Student: What are the sequences?

Tutor: The target is an IclR family transcriptional regulator from Loigolactobacillus bifermentans: MLTMPNTLVKGLQILDWLQQRPSATLTEISTALHYNKTTTYRLLDTLIGLNKVQKNQRQYAVVRLDLPQLNWLAVTVTQQLVQQFHVTAYVGVRQQANVVITQVIPTASDPMAYRKLGKTVPFYESALGKAIVANLPAPDQALCLQQLHPTARTKFTLNDRQALIQNLALINAQGYALDDEESTLGLRCLAVPLQLPAQVQAALAISGNFNQLPRRQFKQLAQALQACRDTLAVQWG

The starting binder is a nanobody: QVQLVETGGGLVQPGGSLRLSCTASGFTFDDGFMTWYRQAPGKQRELVAVINAKDNKPNYTDSVRGRFTISRDNTKNMVYLQMNSLKPEDTAVYYCNVFLNGSWGQGTQVTVSS

This is the structural model for those sequences.
């Protein structure tokens, strides 16, 4: 027997209604959906905590990521990463507990990397996904962690809940994520979350083999990624 | 090797102005970005302003937009930060840098105090 939770339906209807407009006040939402203001306020507060809605003064809006603008701006920094460090660069965007690769700038030695464009991977299998999830609010992290799958891509994949929680804490503390053969043997990736006006929904990464990403250069490469992140945040605003 | 020298800092009252200068050597500024960062005591270094080498288009963080102006002089290989309407919150060591360069200069101290 399927039961439909009334609170969930109301929350989804608020999201659907808000998606049709740039923003709205509590009163406008309450009136349009015929929910009392107390219920509407509590549902909006929950949606803000889940990073589905943002509030600016008295206006509520759906959290949106403008993918064309992101990809257009990101090329200004991803090309320079590839040129300077001879690594492949990526932009990825969160899709629930997964990440979708939305930009690839291949290094000359790996021109086929562009075939990764449009691929979706679980967050725990990639530096991109781990960077995003490590920097989400705690309720959002918990939702992503609930979607772990027991199988692993390699013997190094962090698909164990406790190991992944420890790794996400490290990523948050050090400011970058590492995929050390966790998705593909012989491949390393470094990623940083992108800081956009409302919430982290995207990440920037580089990849390469052990010669392209030696451990002694991780701090330098992470600082380069962080400089790109900071530059994009300034350009976005 | 890129070498960066920041000058022009000092003590100023709230509402005052300062102009910082950055001499960069060991590179040719014709692509990428030049940046200004600042670091307040006990805080992480943060980006303040950026200027694109190709078109001289500047951008700023919200905290300084409208008050600070980044500019450059390619003939002298210099970058400037004009800081107006200074606030106590602007107190920090200011650093310039070339995009993706991993080394920093000594910086220049800006103190905004009554």
């Amino acid at each position: 027997m399927l039961t439909m939770p009334n609170t969930l339906v109301k929350g989804l209807q608020i999201l659907d209604w808000l998606q049709q407009r740039p923003s709205a006040t509590l009163t406008e939402i309450s009136t349009a959906l015929h929910y009392n203001k107390t219920t509407t306020y509590r549902l909006l507060d929950t949606l803000i905590g889940l990073n589905k809605v943002q509030k600016n003064q008295r206006q509520y809006a759906v959290v949106r990521l403008d993918l064309p603008q992101l990809n257009w701006l990101a090329v200004t920094v991803t090309q320079q990463l590839v040129q300077q460090f001879h690594v492949t660069a990526y932009v990825g965007v969160r899709q629930q507990a997964n990440v979708v690769i939305t930009q690839v700038i291949p290094t000359a030695s790996d021109p086929m990397a562009y075939r990764k464009l449009g691929k979706t991977v679980p967050f725990y299998e990639s530096a991109l996904g781990k960077a995003i999830v490590a920097n989400l609010p705690a309720p959002d992290q918990a939702l992503c962690l609930q979607q772990l799958h027991p199988t692993a891509r390699t013997k190094f994949t962090l698909n164990d809940r406790q190991a992944l929680i420890q790794n996400l804490a490290l990523i948050n503390a050090q400011g970058y994520a590492l995929d050390d053969e966790e998705s593909t043997l012989g491949l390393r990736c470094l990623a940083v979350p992108l800081q956009l006006p409302a919430q982290v929904q995207a990440a920037l990464a580089i990849s390469g083999n052990f010669n392209q990403l030696p451990r002694r250069q991780f701090k330098q490469l992470a600082q380069a990624l962080q400089a790109c992140r900071d530059t994009l945040a300034v350009q976005w605003g | 090797q890129v070498q960066l020298v920041e000058t022009g800092g000092g003590l100023v009252q709230p509402g005052g102005s300062l102009r910082l200068s950055c001499t960069a050597s060991g590179f040719t500024f014709d692509d990428g970005f030049m940046t200004w960062y600042r670091q307040a005591p006990g805080k992480q270094r943060e980006l303040v302003a950026v200027i694109n080498a190709k078109d001289n288009k500047p951008n700023y963080t919200d905290s300084v937009r409208g008050r600070f102006t980044i500019s450059r002089d390619n003939t002298k290989n210099m970058v400037y930060l004009q800081m107006n309407s200074l606030k106590p919150e602007d107190t920090a060591v200011y650093y310039c840098n070339v995009f993706l360069n991993g080394s920093w200069g000594q910086g220049t101290q800006v103190t905004v105090s009554s």

Student: Where is the site?

Tutor: It lies mainly on two helical stretches of the target, Thr76 to Phe85 and Gln220 to Gln235. Numbering is sequential along each chain, including the nanobody. All structures and binding effects here are computed and would need testing by experiment. The starting design, our initial reference, has no reliably modelled placement.

Student: What does Asp31→Tyr/Gly102→Leu do to the binder?

Tutor: Predicted binding is improved, and this becomes the reference. A pose emerges, with Tyr31 in CDR1 against target Gln80 and Leu102 in CDR3 against target Gln220. Both add nonpolar surface that could cover a glutamine's methylene groups, but their effects are entangled.

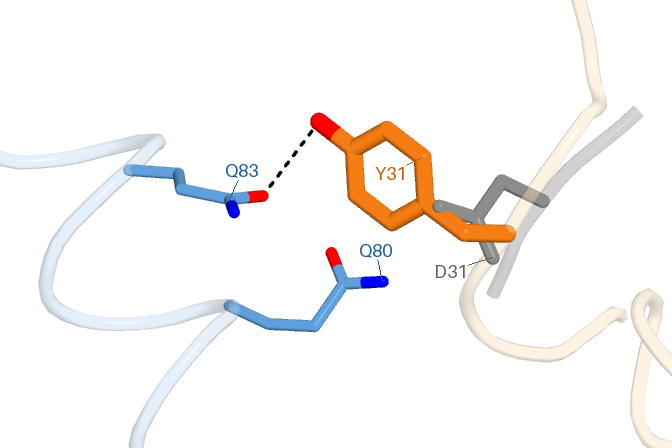
Asp31→Tyr is shown near target Gln80 and Gln83, with the old side chain gray, the new one orange and target residues blue. Throughout, dashed lines are the polar contacts of just the one model drawn; the text follows the consensus of the predictions, so the two can differ.

Student: And Asn101→Ser/Leu102→Asp in CDR3?

Tutor: That scores far below the reference. Binder Asn101 grazes target Gln84 and Leu102 rests on Gln220, but the variant has no dependable pose. Replacing a hydrophobic contact with a charge may be costly, though Ser101 could share the blame.

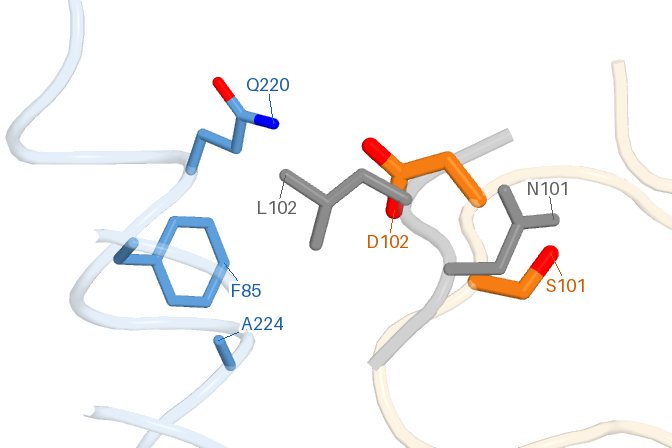
Asn101→Ser/Leu102→Asp is shown with target Phe85, Gln220 and Ala224.

Student: What about Phe33→Trp in CDR1?

Tutor: It is predicted to bind much more weakly. Phe33 lies against target Thr76, Thr231 and Gln235, spanning both stretches. With tryptophan the placement becomes uncertain, perhaps because the double ring is too bulky there.

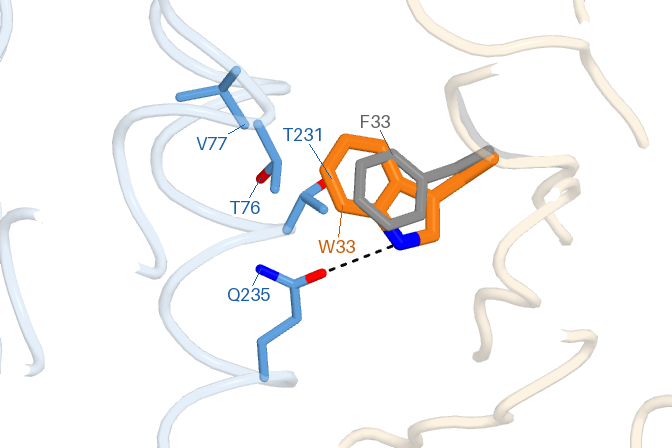
Phe33→Trp is shown with target Thr76, Val77, Thr231 and Gln235.

Student: How does Gly32→Arg/Asn59→Ser fare?

Tutor: The calculation favors it, so both substitutions join the reference. Arg32 brushes target Gln84, where glycine brushed Gln80. In CDR2, Ser59 keeps asparagine's contacts with target Val234 and Gln235. Binder Val50 gains Thr231, while Tyr31 loses Gln80 and Phe33 loses Thr231 and Gln235. These shifts don't readily explain the gain.

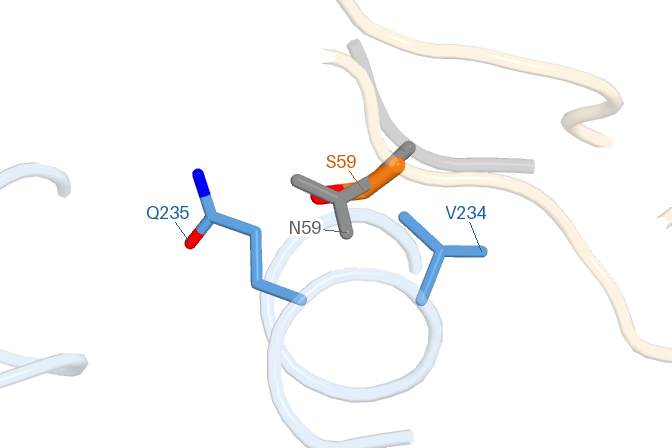
Asn59→Ser is shown with target Val234 and Gln235.

Student: What happens with Leu102→Gly?

Tutor: It is predicted to weaken binding. Leucine sits against target Gln220, whereas glycine makes no lasting contact. That suggests the leucine side chain contributes, so it stays.

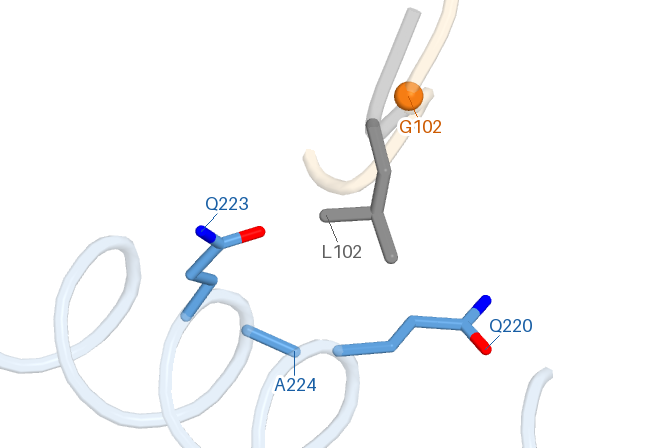
Leu102→Gly is shown with target Gln220, Gln223 and Ala224.

Student: And Arg32→Gly/Phe33→Tyr?

Tutor: Predicted binding is reduced. Gly32 skims target Gln80 instead of Gln84. Tyr33 keeps Thr76, adds Thr231 and Gln235, and hydrogen-bonds to the latter. Binder Tyr31 also gains Gln80, and Leu100 gains Gln84. Extra contacts evidently don't guarantee a better prediction, and either substitution could be responsible.

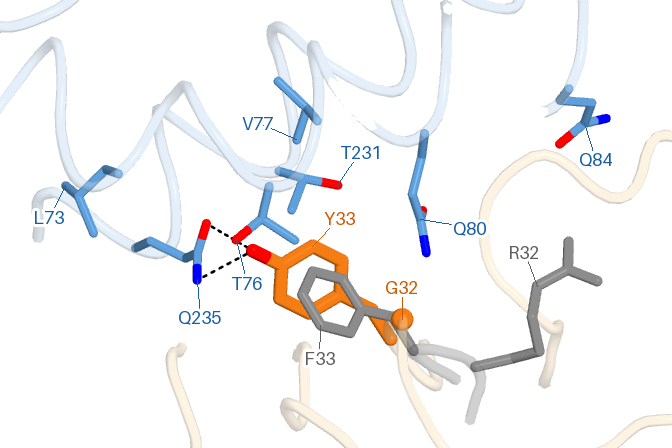
Arg32→Gly/Phe33→Tyr is shown with target Leu73, Thr76, Val77, Gln80, Gln84, Thr231 and Gln235.

Student: What does Phe33→Val/Leu102→Tyr give?

Tutor: The pair is strongly disfavored by the calculation. Val33 only grazes target Thr76 and Gln80, and Tyr102 trades packing on Gln220 for glancing contact with Phe85 and Ala224. Binder Val50 gains Val234 and Asn52 hydrogen-bonds to Gln235, but that apparently cannot offset the looser fit.

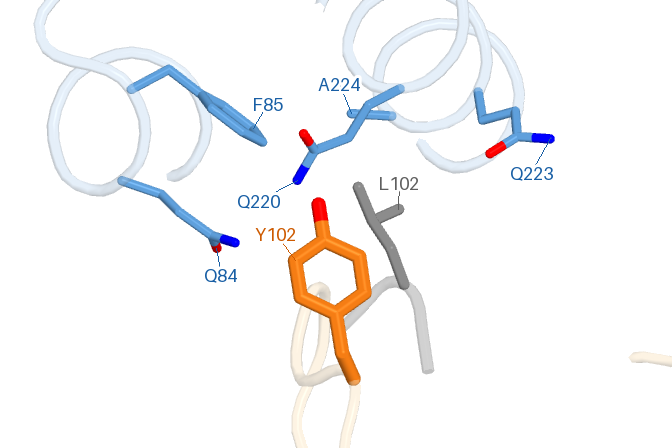
Leu102→Tyr is shown with target Gln84, Phe85, Gln220, Gln223 and Ala224.

Student: How about Phe33→Met?

Tutor: It is predicted to bind more tightly and becomes the reference. Where phenylalanine rests on target Thr76, methionine lightly touches Thr76, Val77, Thr231 and Gln235. Binder Asn52 in CDR2 gains a hydrogen bond to Gln235. A slim, flexible side chain may settle between the helices more easily than a ring.

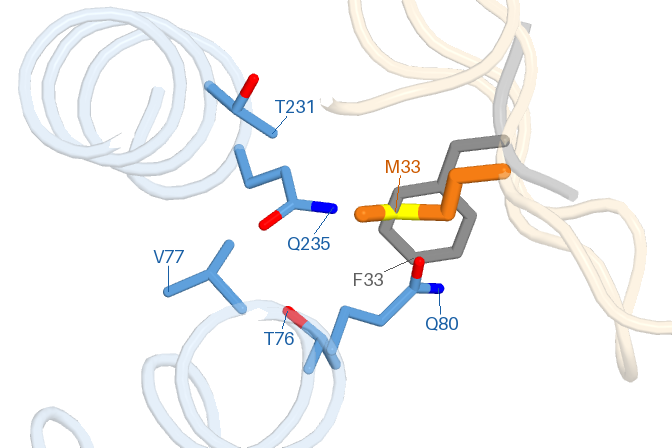
Phe33→Met is shown with target Thr76, Val77, Gln80, Thr231 and Gln235.

Student: And Met33→Leu?

Tutor: That scores below the reference. Leucine leans on target Gln80 instead of reaching methionine's partners, and binder Asn52 loses its hydrogen bond to Gln235. Both side chains are hydrophobic, so branching or reach probably makes the difference.

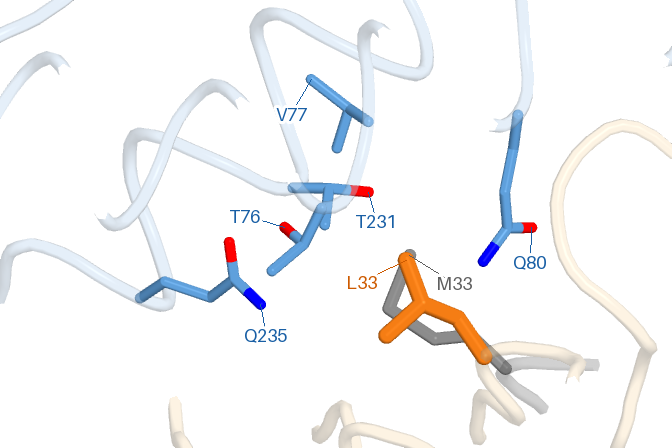
Met33→Leu is shown with target Thr76, Val77, Gln80, Thr231 and Gln235.

Student: What comes of Met33→Phe/Phe99→Gln?

Tutor: Predicted binding is sharply reduced, with no reliable pose. In the reference, Met33 makes its light contacts and Phe99 in CDR3 nestles against target Val77, Gln80, Cys228 and Thr231. The previous reference differs from this variant only at 99 and holds a pose, which implicates Gln99. A polar amide likely suits that largely nonpolar patch poorly.

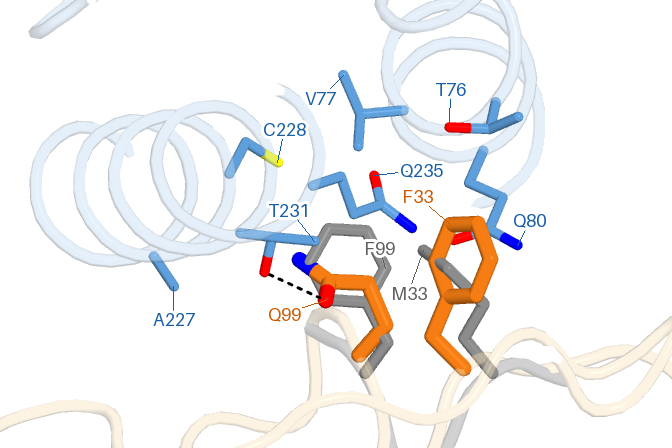
Met33→Phe/Phe99→Gln is shown with target Thr76, Val77, Gln80, Ala227, Cys228, Thr231 and Gln235.

Student: What about Arg32→Gly alone?

Tutor: It is predicted to bind more weakly. Arginine now skims target Gln80 and Gln84, while glycine has no stable contact, although binder Met33 sits more firmly on Thr231. Arginine may help through those light polar contacts, or by making the loop less flexible.

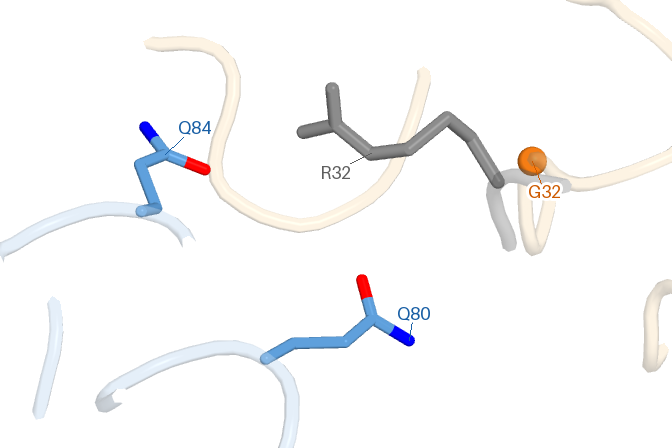
Arg32→Gly is shown with target Gln80 and Gln84.

Student: And Ser59→Ala/Leu100→Gly?

Tutor: The calculation heavily disfavors it, and the placement becomes uncertain. In the reference, Ser59 contacts target Val234 and Gln235, while Leu100 in CDR3 lies against Gln80, Leu81 and Ala224 and its backbone hydrogen-bonds to Gln84. Removing leucine's side chain seems the likelier cause, but this round cannot separate them.

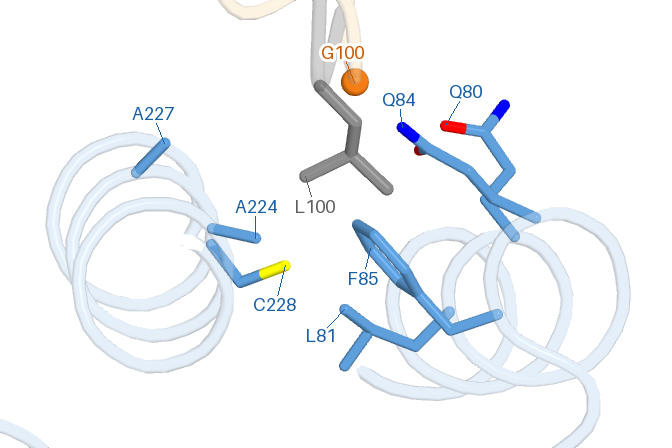
Leu100→Gly is shown with target Gln80, Leu81, Gln84, Phe85, Ala224, Ala227 and Cys228.

Student: How does Phe99→Gly/Leu100→Met do?

Tutor: It scores far below the reference and has no trustworthy pose. Binder Phe99 and Leu100 together cover a patch including target Val77, Leu81, Ala224 and Cys228. Methionine remains hydrophobic, but glycine probably leaves a gap where the ring sits. Methionine's own effect is unknown.

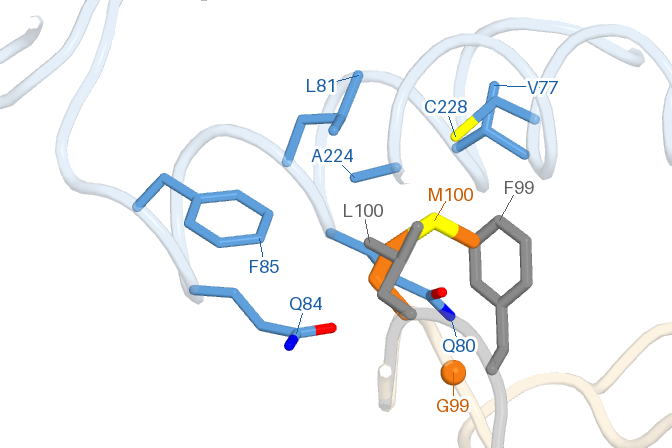
Phe99→Gly/Leu100→Met is shown with target Val77, Gln80, Leu81, Gln84, Phe85, Ala224 and Cys228.

Student: What about Ser59→Phe/Phe99→Val?

Tutor: This is predicted to weaken binding greatly. Phe59 retains target Val234 and Gln235, but Val99 loses Val77 and Cys228 and merely brushes Gln80, Gln84 and Thr231. Binder Met33, Val50 and Leu100 gain packing on Thr76, Val234 and Cys228, respectively. Valine may be too small to replace the ring, though Phe59 could also hurt.

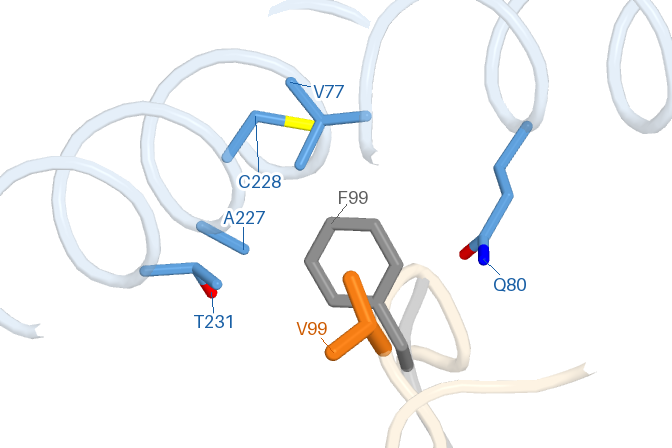
Phe99→Val is shown with target Val77, Gln80, Ala227, Cys228 and Thr231.

Student: And Arg32→Leu/Leu100→His?

Tutor: Predicted binding is greatly reduced. No dependable pose remains to preserve Arg32's light contacts with the target glutamines or Leu100's packing and backbone hydrogen bond. Polar histidine may sit badly beside target Leu81 and Ala224, but losing arginine could contribute too.

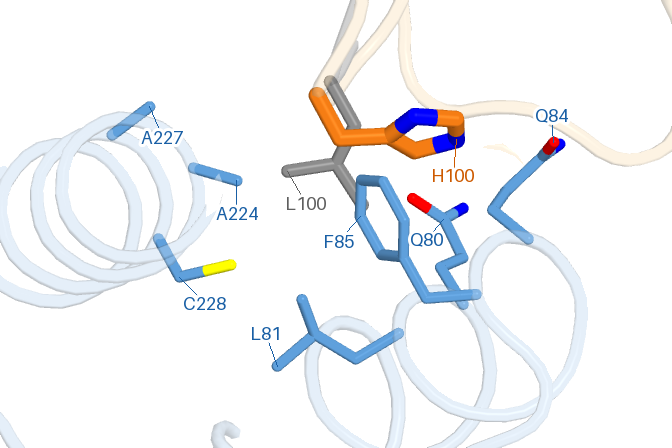
Leu100→His is shown with target Gln80, Leu81, Gln84, Phe85, Ala224, Ala227 and Cys228.

Student: What does Ser59→Gln do?

Tutor: It is disfavored by the calculation. Glutamine contacts target Val234 and Gln235 just as serine does, while Thr231 loses binder Val50 and packs more closely with Met33. The longer side chain may nudge the binder out of position.

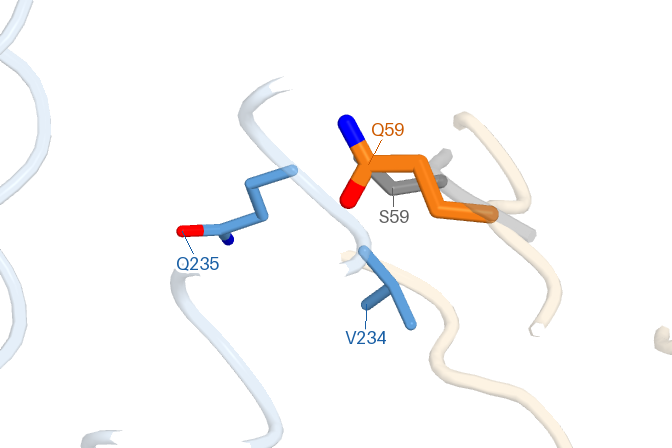
Ser59→Gln is shown with target Val234 and Gln235.

Student: Which design is best overall?

Tutor: The one carrying Asp31→Tyr/Gly32→Arg/Phe33→Met/Asn59→Ser/Gly102→Leu. It scores far above the start, with moderate confidence in its modelled interface: QVQLVETGGGLVQPGGSLRLSCTASGFTFDYRMMTWYRQAPGKQRELVAVINAKDNKPSYTDSVRGRFTISRDNTKNMVYLQMNSLKPEDTAVYYCNVFLNLSWGQGTQVTVSS

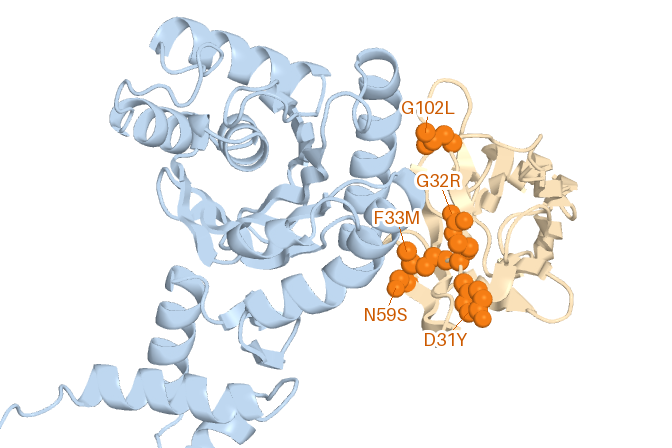
The whole final complex is shown with the target pale blue, the binder pale orange and side chains that differ from the start as orange spheres.

Student: So what does this target want from a binder?

Tutor: The predictions favor hydrophobic CDR3 side chains across both helical stretches: a ring at Phe99 against target Val77, Gln80, Cys228 and Thr231, Leu100 against Gln80, Leu81 and Ala224 with its backbone bonded to Gln84, and Leu102 against Gln220. Nearby, binder framework Leu47 covers target Asp230, Thr231 and Val234, Val50 meets Thr231, and Asn52 hydrogen-bonds to Gln235, though none of these three is varied.

On the binder, they also favor flexible methionine at 33, arginine over glycine at 32, and small serine over glutamine at 59. Tyr31's own contribution is unresolved. They argue against tryptophan or leucine at 33, glycine at 102, and small or polar replacements at 99 and 100, although the evidence for those two positions comes from paired substitutions.